# Mutational analysis of a nanobody designed against a Micrococcaceae acyl-CoA thioesterase

Target, an acyl-CoA thioesterase from Micrococcaceae: MTAPLTREYRAALGDVDAAGVIYFAAVFRWHEAGLSEWLIRDYEPLSHILAKGFGLPVVACSADYSDGIALDDLLQLTSRVSEIGTTSFVFETTITREGSPACSVRTKHVWTHRTDHDGFRSLPLPQGLRQSLEASNGSKGS

Starting binder, a 114-residue nanobody (VHH): QVQLQESGGGLVQAGGSLRLSCAASGSISSDDYMGWYRQAPGKQREFVAISDGVNPDYAGSVKGRFTISRDNAKNTVYLQMNSLEPEDTAVYYCNVIQPGSEYWGQGTQVTVSA

This is the structural model for those sequences.
């Protein structure tokens, strides 16, 4: 079992709107950076995946905002795998400030390969990726 | 280089069964994908089934009727087709996906008569 991926981040001017509160979409960029780091640590870099003709497009995303986040807040971002399907998985980031939950973010990714018609087709998760996802899965029944 | 040879196609009446085989020559890893696609006259080639050796995936139109299986010792993938319908009439192609490479067979005709 691998440890959750935990990062610190201080909300910066580029993350906030005119009211000094984070722009709602900023959490998705922080989340995506976490997935990139997770892939490097636990599987292989996204650039290598893409070079092999595969991909991990997002097919669904959501976020729940439970407390406000403002400029200069120091945040802890903890990311993990929460669901594993045949061709897909869900990556989830919990954002806390001073130990209190502020936001949670989820994206569903599908393992794909280029088709003959310049599109992508879903495929079963490769066994190495499935093993890494299972080792990182901290949720029940997934 | 991978070369693919399909067999097992033919004419069958609706409700019948066929089993397709595809033998691969060359270097095949257990991590490679082997699968089946089909092309009916006047239509685009469409996905049927794929296996990574452990977890199969199927097109919705064939799920429950077709079963993909794989014999890694023989580098061979099979497609068991049950409850065949006239709409399943097509040329069936074997496919192998490796990192950076994709290979296709020449196809085998399956014809399902009403």
């Amino acid at each position: 079992m691998t440890a959750p991926l935990t990062r610190e981040y201080r909300a910066a001017l580029g993350d906030v709107d005119a009211a000094g509160v984070i722009y709602f979409a900023a959490v998705f960029r922080w989340h995506e950076a976490g997935l990139s780091e997770w892939l490097i640590r636990d599987y292989e870099p996204l650039s290598h995946i893409l070079a092999k003709g595969f991909g991990l497009p997002v097919v669904a995303c959501s976020a729940d905002y439970s407390d406000g986040i403002a400029l200069d807040d120091l945040l802890q971002l903890t990311s993990r795998v929460s669901e594993i399907g045949t061709t897909s998985f869900v990556f989830e980031t919990t954002i806390t400030r001073e130990g209190s939950p502020a936001c949670s973010v989820r994206t569903k990714h599908v393992w794909t390969h280029r088709t003959d018609h310049d599109g992508f087709r879903s495929l079963p998760l490769p066994q190495g990726l499935r093993q890494s996802l299972e080792a990182s899965n901290g949720s029940k029944g997934s | 280089q991978v070369q693919l040879q399909e067999s097992g196609g033919g004419l069958v009446q609706a409700g019948g069964s066929l089993r397709l085989s595809c033998a691969a020559s060359g270097s095949i890893s257990s991590d490679d994908y082997m699968g089946w696609y089909r092309q009916a006259p006047g239509k685009q080639r469409e996905f049927v089934a794929i296996s990574d050796g452990v977890n199969p995936d199927y097109a919705g139109s064939v799920k429950g009727r077709f079963t993909i299986s794989r014999d890694n010792a023989k580098n061979t993938v099979y497609l068991q087709m049950n409850s065949l319908e006239p709409e399943d009439t097509a040329v069936y192609y074997c496919n192998v996906i490796q990192p950076g490479s994709e290979y296709w067979g020449q196809g085998t005709q399956v014809t399902v008569s009403a």

Residues are numbered sequentially along each chain, not by an antibody scheme. All structures and binding outcomes are computational estimates, and none has been measured.

The site centres on target loop residues F54, L123 and P124, bordered by W111, H113 and R121 on strands and K52 and Q127 on helices. In the starting binder, Y33 of CDR1 lies against target F54, L123 and P124 and hydrogen-bonds to W111 and the P124 backbone. CDR2 covers target L123, P124 and Q127, CDR3 meets target K52, F54, H113 and L123, and framework residue F47 rests on target R121. Each variant is built on the running best and compared with it, and all mutations are in the binder.

1. With V54W, N55T and I97V in place, predicted binding falls sharply. In CDR2, W54 keeps the valine's contact with target Q127, and residue 55 stays at the margin of the interface. In CDR3, the smaller V97 still reaches target F54, H113 and L123. Target R121 gains a salt bridge to binder E102 and loses its packing with binder F47. These modest changes do not explain so large a drop.

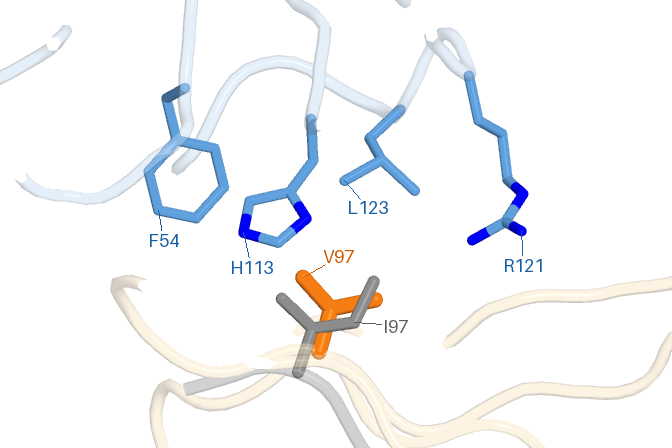
The I97V mutation, with the old side chain in gray, the new one in orange and target F54, H113, R121 and L123 in blue. Each close-up shows one of several predicted models, with close polar atoms joined by dashes; the text follows the consensus of the predictions, so the two can differ.

2. Within the binder, the Y33I, N55F and D57F changes greatly decrease predicted affinity for the target. The variant cannot be placed reliably, so its contacts are unknown. Isoleucine lacks both the ring and the hydroxyl that Y33 uses at the centre of the site, which is a plausible cause. The phenylalanines, introduced into CDR2 near target P124, may also contribute.

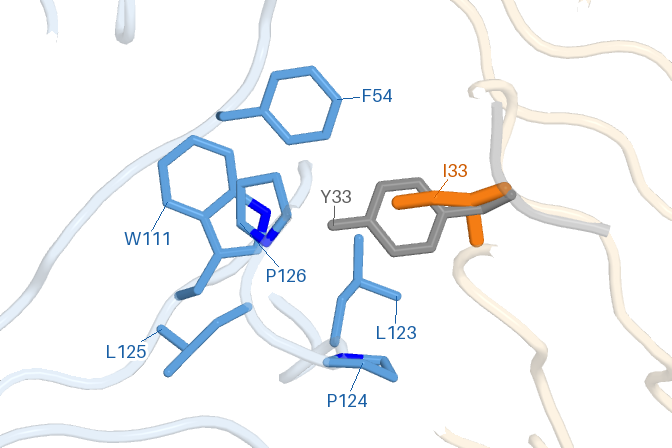
Y33I laid onto the earlier design's pose, with target F54, W111, L123 and P124.

3. The computed call for S30N, Y33Q and E102L is that binding is far down. Beforehand, S30 in CDR1 only grazes target Q127, while E102 in CDR3 lies against target H113, near the like charge of D116. No dependable pose emerges afterwards. Glutamine can form hydrogen bonds but offers no aromatic face, and any relief of repulsion by L102 is apparently insufficient in this combination.

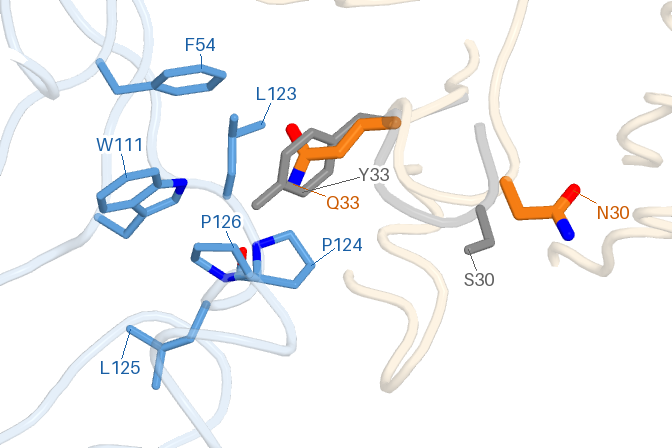
Y33Q and S30N laid onto the earlier design's pose, with target F54, W111, L123 and P124.

4. Once N55T, D57M and Q98K are introduced, the modelled interaction strengthens, and this variant becomes the running best. T55 settles against target P124, which the asparagine only brushed. M57 keeps the aspartate's contact with target P124 and adds L123. Residue 98 in CDR3 has no persistent target contact in either form. Less polar side chains probably suit this leucine and proline surface, although no single mutation can be credited.

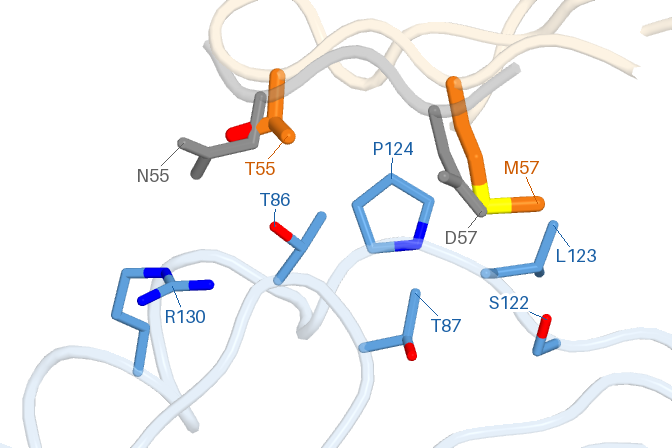
D57M and N55T, with target T86, T87, L123 and P124.

5. The expected effect of V54W, P56Y and I97V is that binding gets stronger, and all three are carried forward in the new running best. W54 stays on target Q127, and Y56, like the proline, makes no lasting contact. V97 keeps target F54 and H113 but releases L123. Elsewhere, binder M57 gains target T86 and T87, and binder N95 hydrogen-bonds to target R121, while binder F47 and I50 lose target R121 and L123, respectively. This design contains every mutation of variant 1, so their effect appears to depend on the accompanying Y56, M57 or K98.

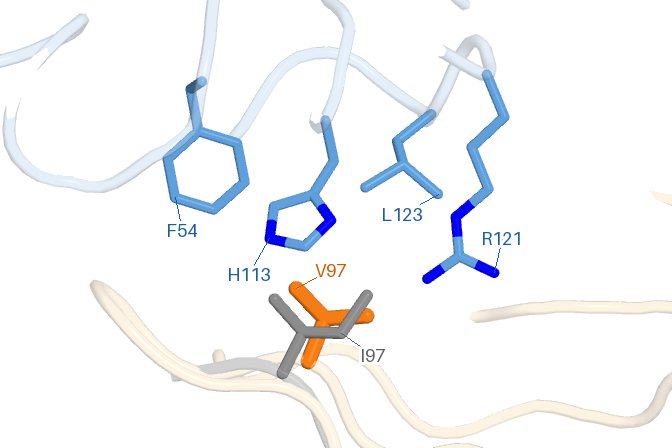
I97V, with target F54, H113, R121 and L123.

6. Where W54H, T55V and N95W are made, predicted affinity drops steeply. H54 and V55 retain the contacts with target Q127 and P124, respectively. In CDR3, W95 lies against target R121 and L123 but gives up the asparagine's hydrogen bond to R121. Exchanging a small polar partner of the arginine for a bulky ring may be the cost, though the CDR2 mutations cannot be excluded.

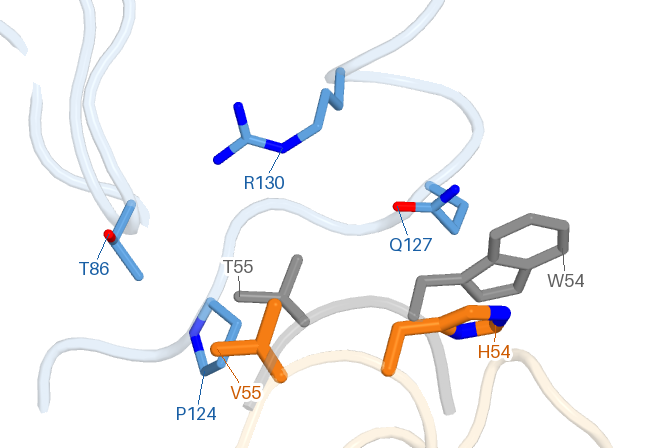
T55V and W54H, with target T86, P124, Q127 and R130.

7. With W54V, M57D and V97I in place, predicted binding falls. Each mutation restores a starting residue. V54 still meets target Q127 and I97 regains target L123, whereas D57 keeps target T86 and P124 but loses T87. A short, charged aspartate probably covers this patch less well than a flexible methionine, and the recovered leucine contact is not enough to rescue the variant.

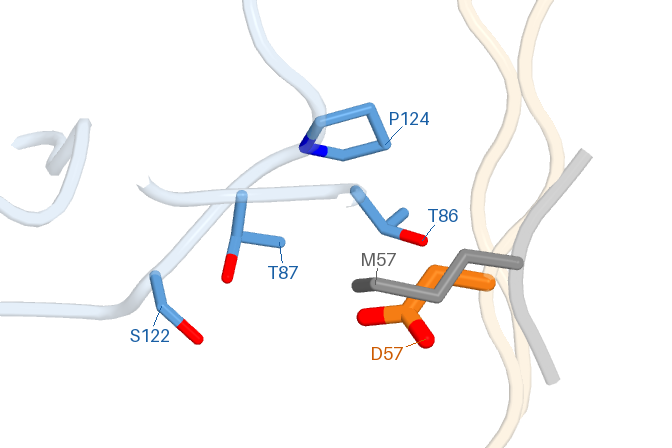
M57D, with target T86, T87, S122 and P124.

8. The T55F, V97Q and P99Y changes greatly decrease the binder's computed affinity. In the running best, T55 touches target P124, V97 sits on target F54 and H113, and P99 rests against target K52. The variant has no trustworthy pose. Plausible causes include a polar amide facing the target's phenylalanine, and large rings replacing compact residues, among them a proline that may shape CDR3.

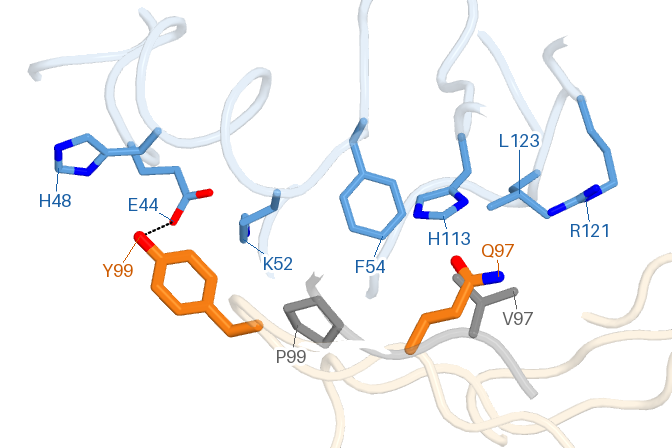
V97Q and P99Y, with target K52, F54, H113 and L123.

9. For D52Y, N95E and E102H, the prediction is that binding is down by a wide margin. Binder D52 only skirts target L125, P126 and Q127, whereas Y52 lies on P124 and P126 and hydrogen-bonds to the Q127 backbone. Binder W54 meanwhile loses target Q127. E95 replaces the hydrogen bond to target R121 with a salt bridge, while H102 keeps target H113 but loses the bridge that E102 makes to R121 in the running best. The new contacts thus come with losses, which may outweigh them.

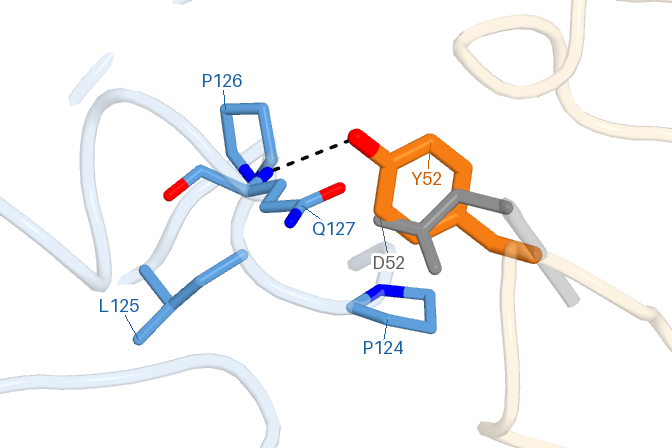
D52Y, with target P124, L125, P126 and Q127.

10. Once W54F, T55I and G100Y are introduced, the modelled interaction persists essentially unaltered, and the running best is retained. Binder F54 and I55 preserve the contacts with target Q127 and P124, consistent with one aromatic and one β-branched residue standing in for others of their kind. Y100 keeps the glycine's backbone hydrogen bond to target K52, which needs no particular side chain, and adds packing on A51 and K52. Binder M57 loses target T86, so small gains and losses may cancel.

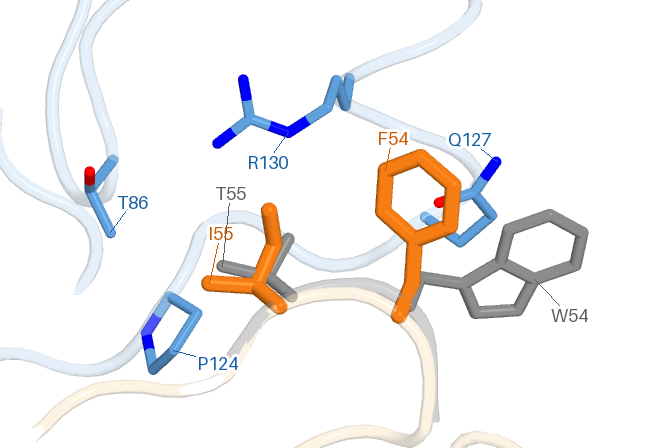
T55I and W54F, with target T86, P124, Q127 and R130.

11. The expected effect of W54V, T55Y and M57D is that binding gets much weaker. V54 remains on target Q127, but Y55 leaves target P124 for R130. D57 loses target T86 and only grazes T87 and P124. Contact with target F54 also passes from binder Y33 to P99. Variant 7 shares W54V and M57D and suffers less, which suggests a further cost from moving residue 55 off the target proline, although the two also differ at binder position 97.

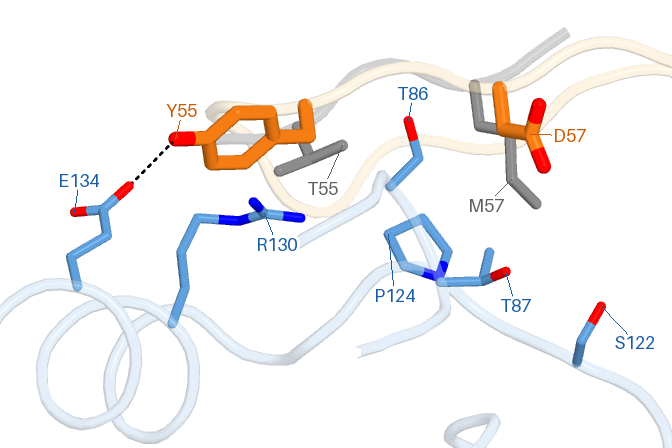
M57D and T55Y, with target T86, T87, P124 and R130.

12. Where Y33I, M57E and N95W are made, predicted affinity declines severely, and the binder finds no reliable position on the target. The mutations remove the tyrosine's hydrogen bonds to target W111 and P124, put a charge where methionine covered target T86, T87 and P124, and take away the asparagine that bonds to target R121. Each resembles a change in an earlier unfavorable variant, and their effects cannot be separated.

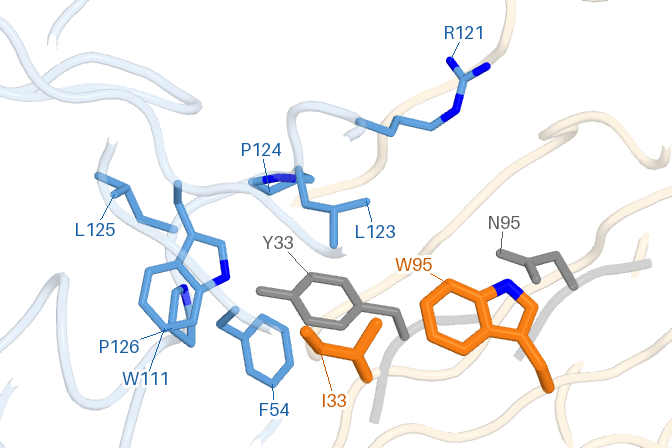
Y33I and N95W laid onto the earlier design's pose or viewed at that site, with target F54, W111, R121 and P124.

13. With D31Y, M57I and E102W in place, computed binding falls a long way. D31 in CDR1 has no stable target contact beforehand, and the variant's pose is too uncertain to interpret. W102 cannot form the glutamate's salt bridge with target R121. Branched I57 may also lack the methionine's reach toward target T86 and T87, despite being hydrophobic.

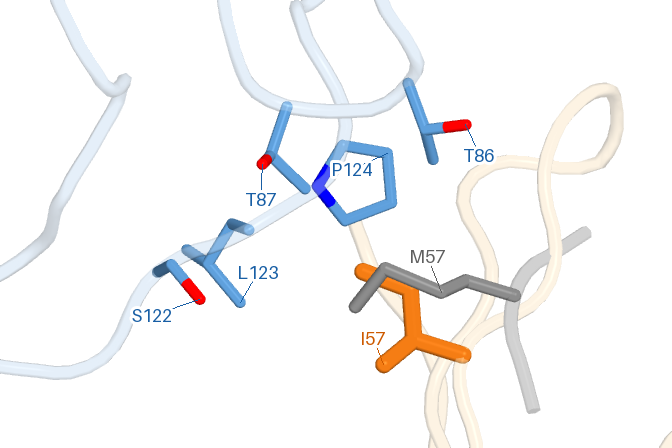
M57I, with target T86, T87, L123 and P124.

14. Within the binder, the D31Y, T55S and P99M changes sharply decrease predicted affinity. The binder shifts on the target, with residue 31 still making no sustained contact. S55, lacking the threonine's methyl group, now only skims target P124, L125 and R130, and M99 scarcely reaches target K52, where the proline rested. Looser packing in both CDR2 and CDR3 is a reasonable explanation.

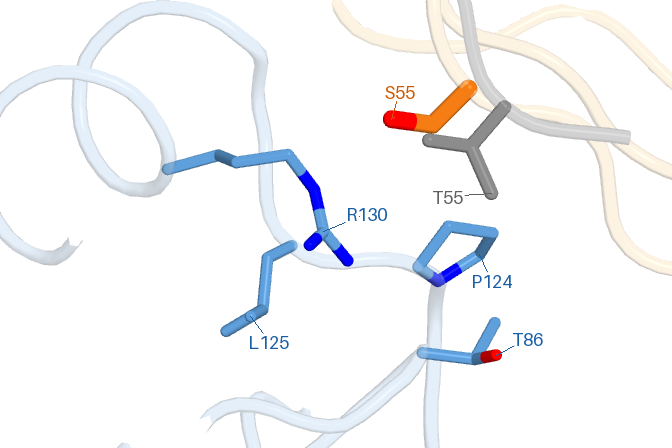
T55S, with target T86, P124, L125 and R130.

15. The computed call for D31I, W54M and E102D is that binding is heavily down. The pose moves, and I31, like the aspartate, has no steady partner. M54 loses the tryptophan's contact with target Q127, and binder M57 loses target T86. D102 lies against target K52, giving up H113 and the salt bridge to R121. Because aspartate keeps the charge but is one methylene shorter, reach may matter here as well as charge.

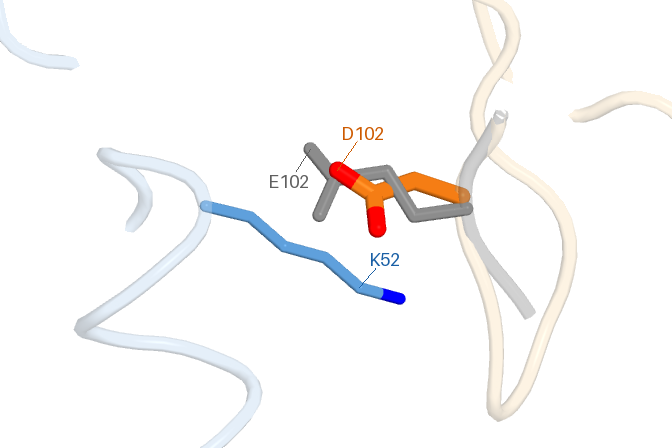
E102D with target K52, the old binder laid onto the new pose.

16. Once Y33M, T55D and E102Q are introduced, the modelled interaction weakens greatly. No credible pose is obtained. M33 cannot reproduce the tyrosine's hydrogen bonds, D55 brings a charge to a position that faces the nonpolar ring of target P124, and Q102 has the glutamate's length without the charge that pairs with target R121. Any of these could contribute.

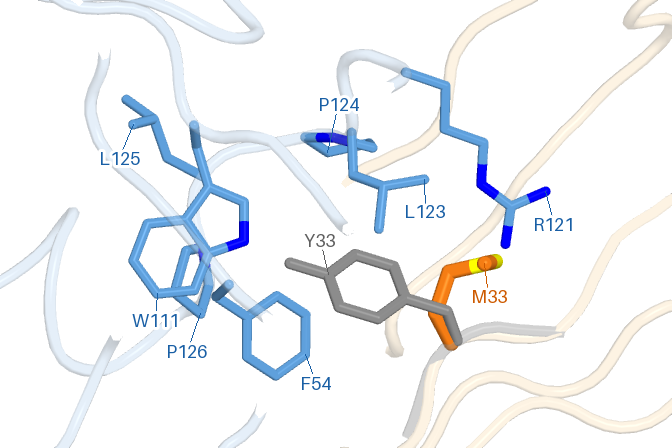
Y33M laid onto the earlier design's pose, with target F54, W111, L123 and P124.

The best design overall is variant 5, which carries V54W, N55T, P56Y, D57M, I97V and Q98K. Its predicted binding is far better than that of the starting binder, and its interface is modelled with moderate confidence.

Final sequence: QVQLQESGGGLVQAGGSLRLSCAASGSISSDDYMGWYRQAPGKQREFVAISDGWTYMYAGSVKGRFTISRDNAKNTVYLQMNSLEPEDTAVYYCNVVKPGSEYWGQGTQVTVSA

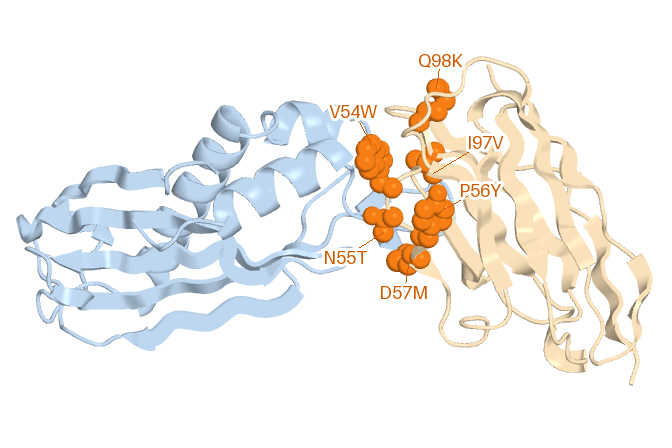
The final complex, with the target in pale blue, the binder in pale orange and side chains that differ from the start as orange spheres.

Because mutations are always tested in groups, preferences at single positions are inferences. The predictions favor a binder that surrounds target L123 and P124 with uncharged side chains. Tyrosine at binder position 33 supplies both aromatic packing and hydrogen bonds, and every variant replacing it lacks a reliable pose. In CDR2, they favor an aromatic residue at 54 against target Q127, a β-branched threonine or isoleucine at 55 against target P124, and methionine at 57 extending to target T86 and T87.

Around target R121, the predictions favor polar partners: hydrogen bonds from binder N95 and framework Y37, and a salt bridge from binder E102. Compact nonpolar residues suit binder position 97, against target F54 and H113, and position 99, against target K52. Position 100 bonds through its backbone and appears to tolerate a large side chain. The changes to avoid, on these predictions, are replacing Y33, putting an acidic residue at 55 or 57, adding a large ring at 55 or 95, and shortening or neutralizing E102.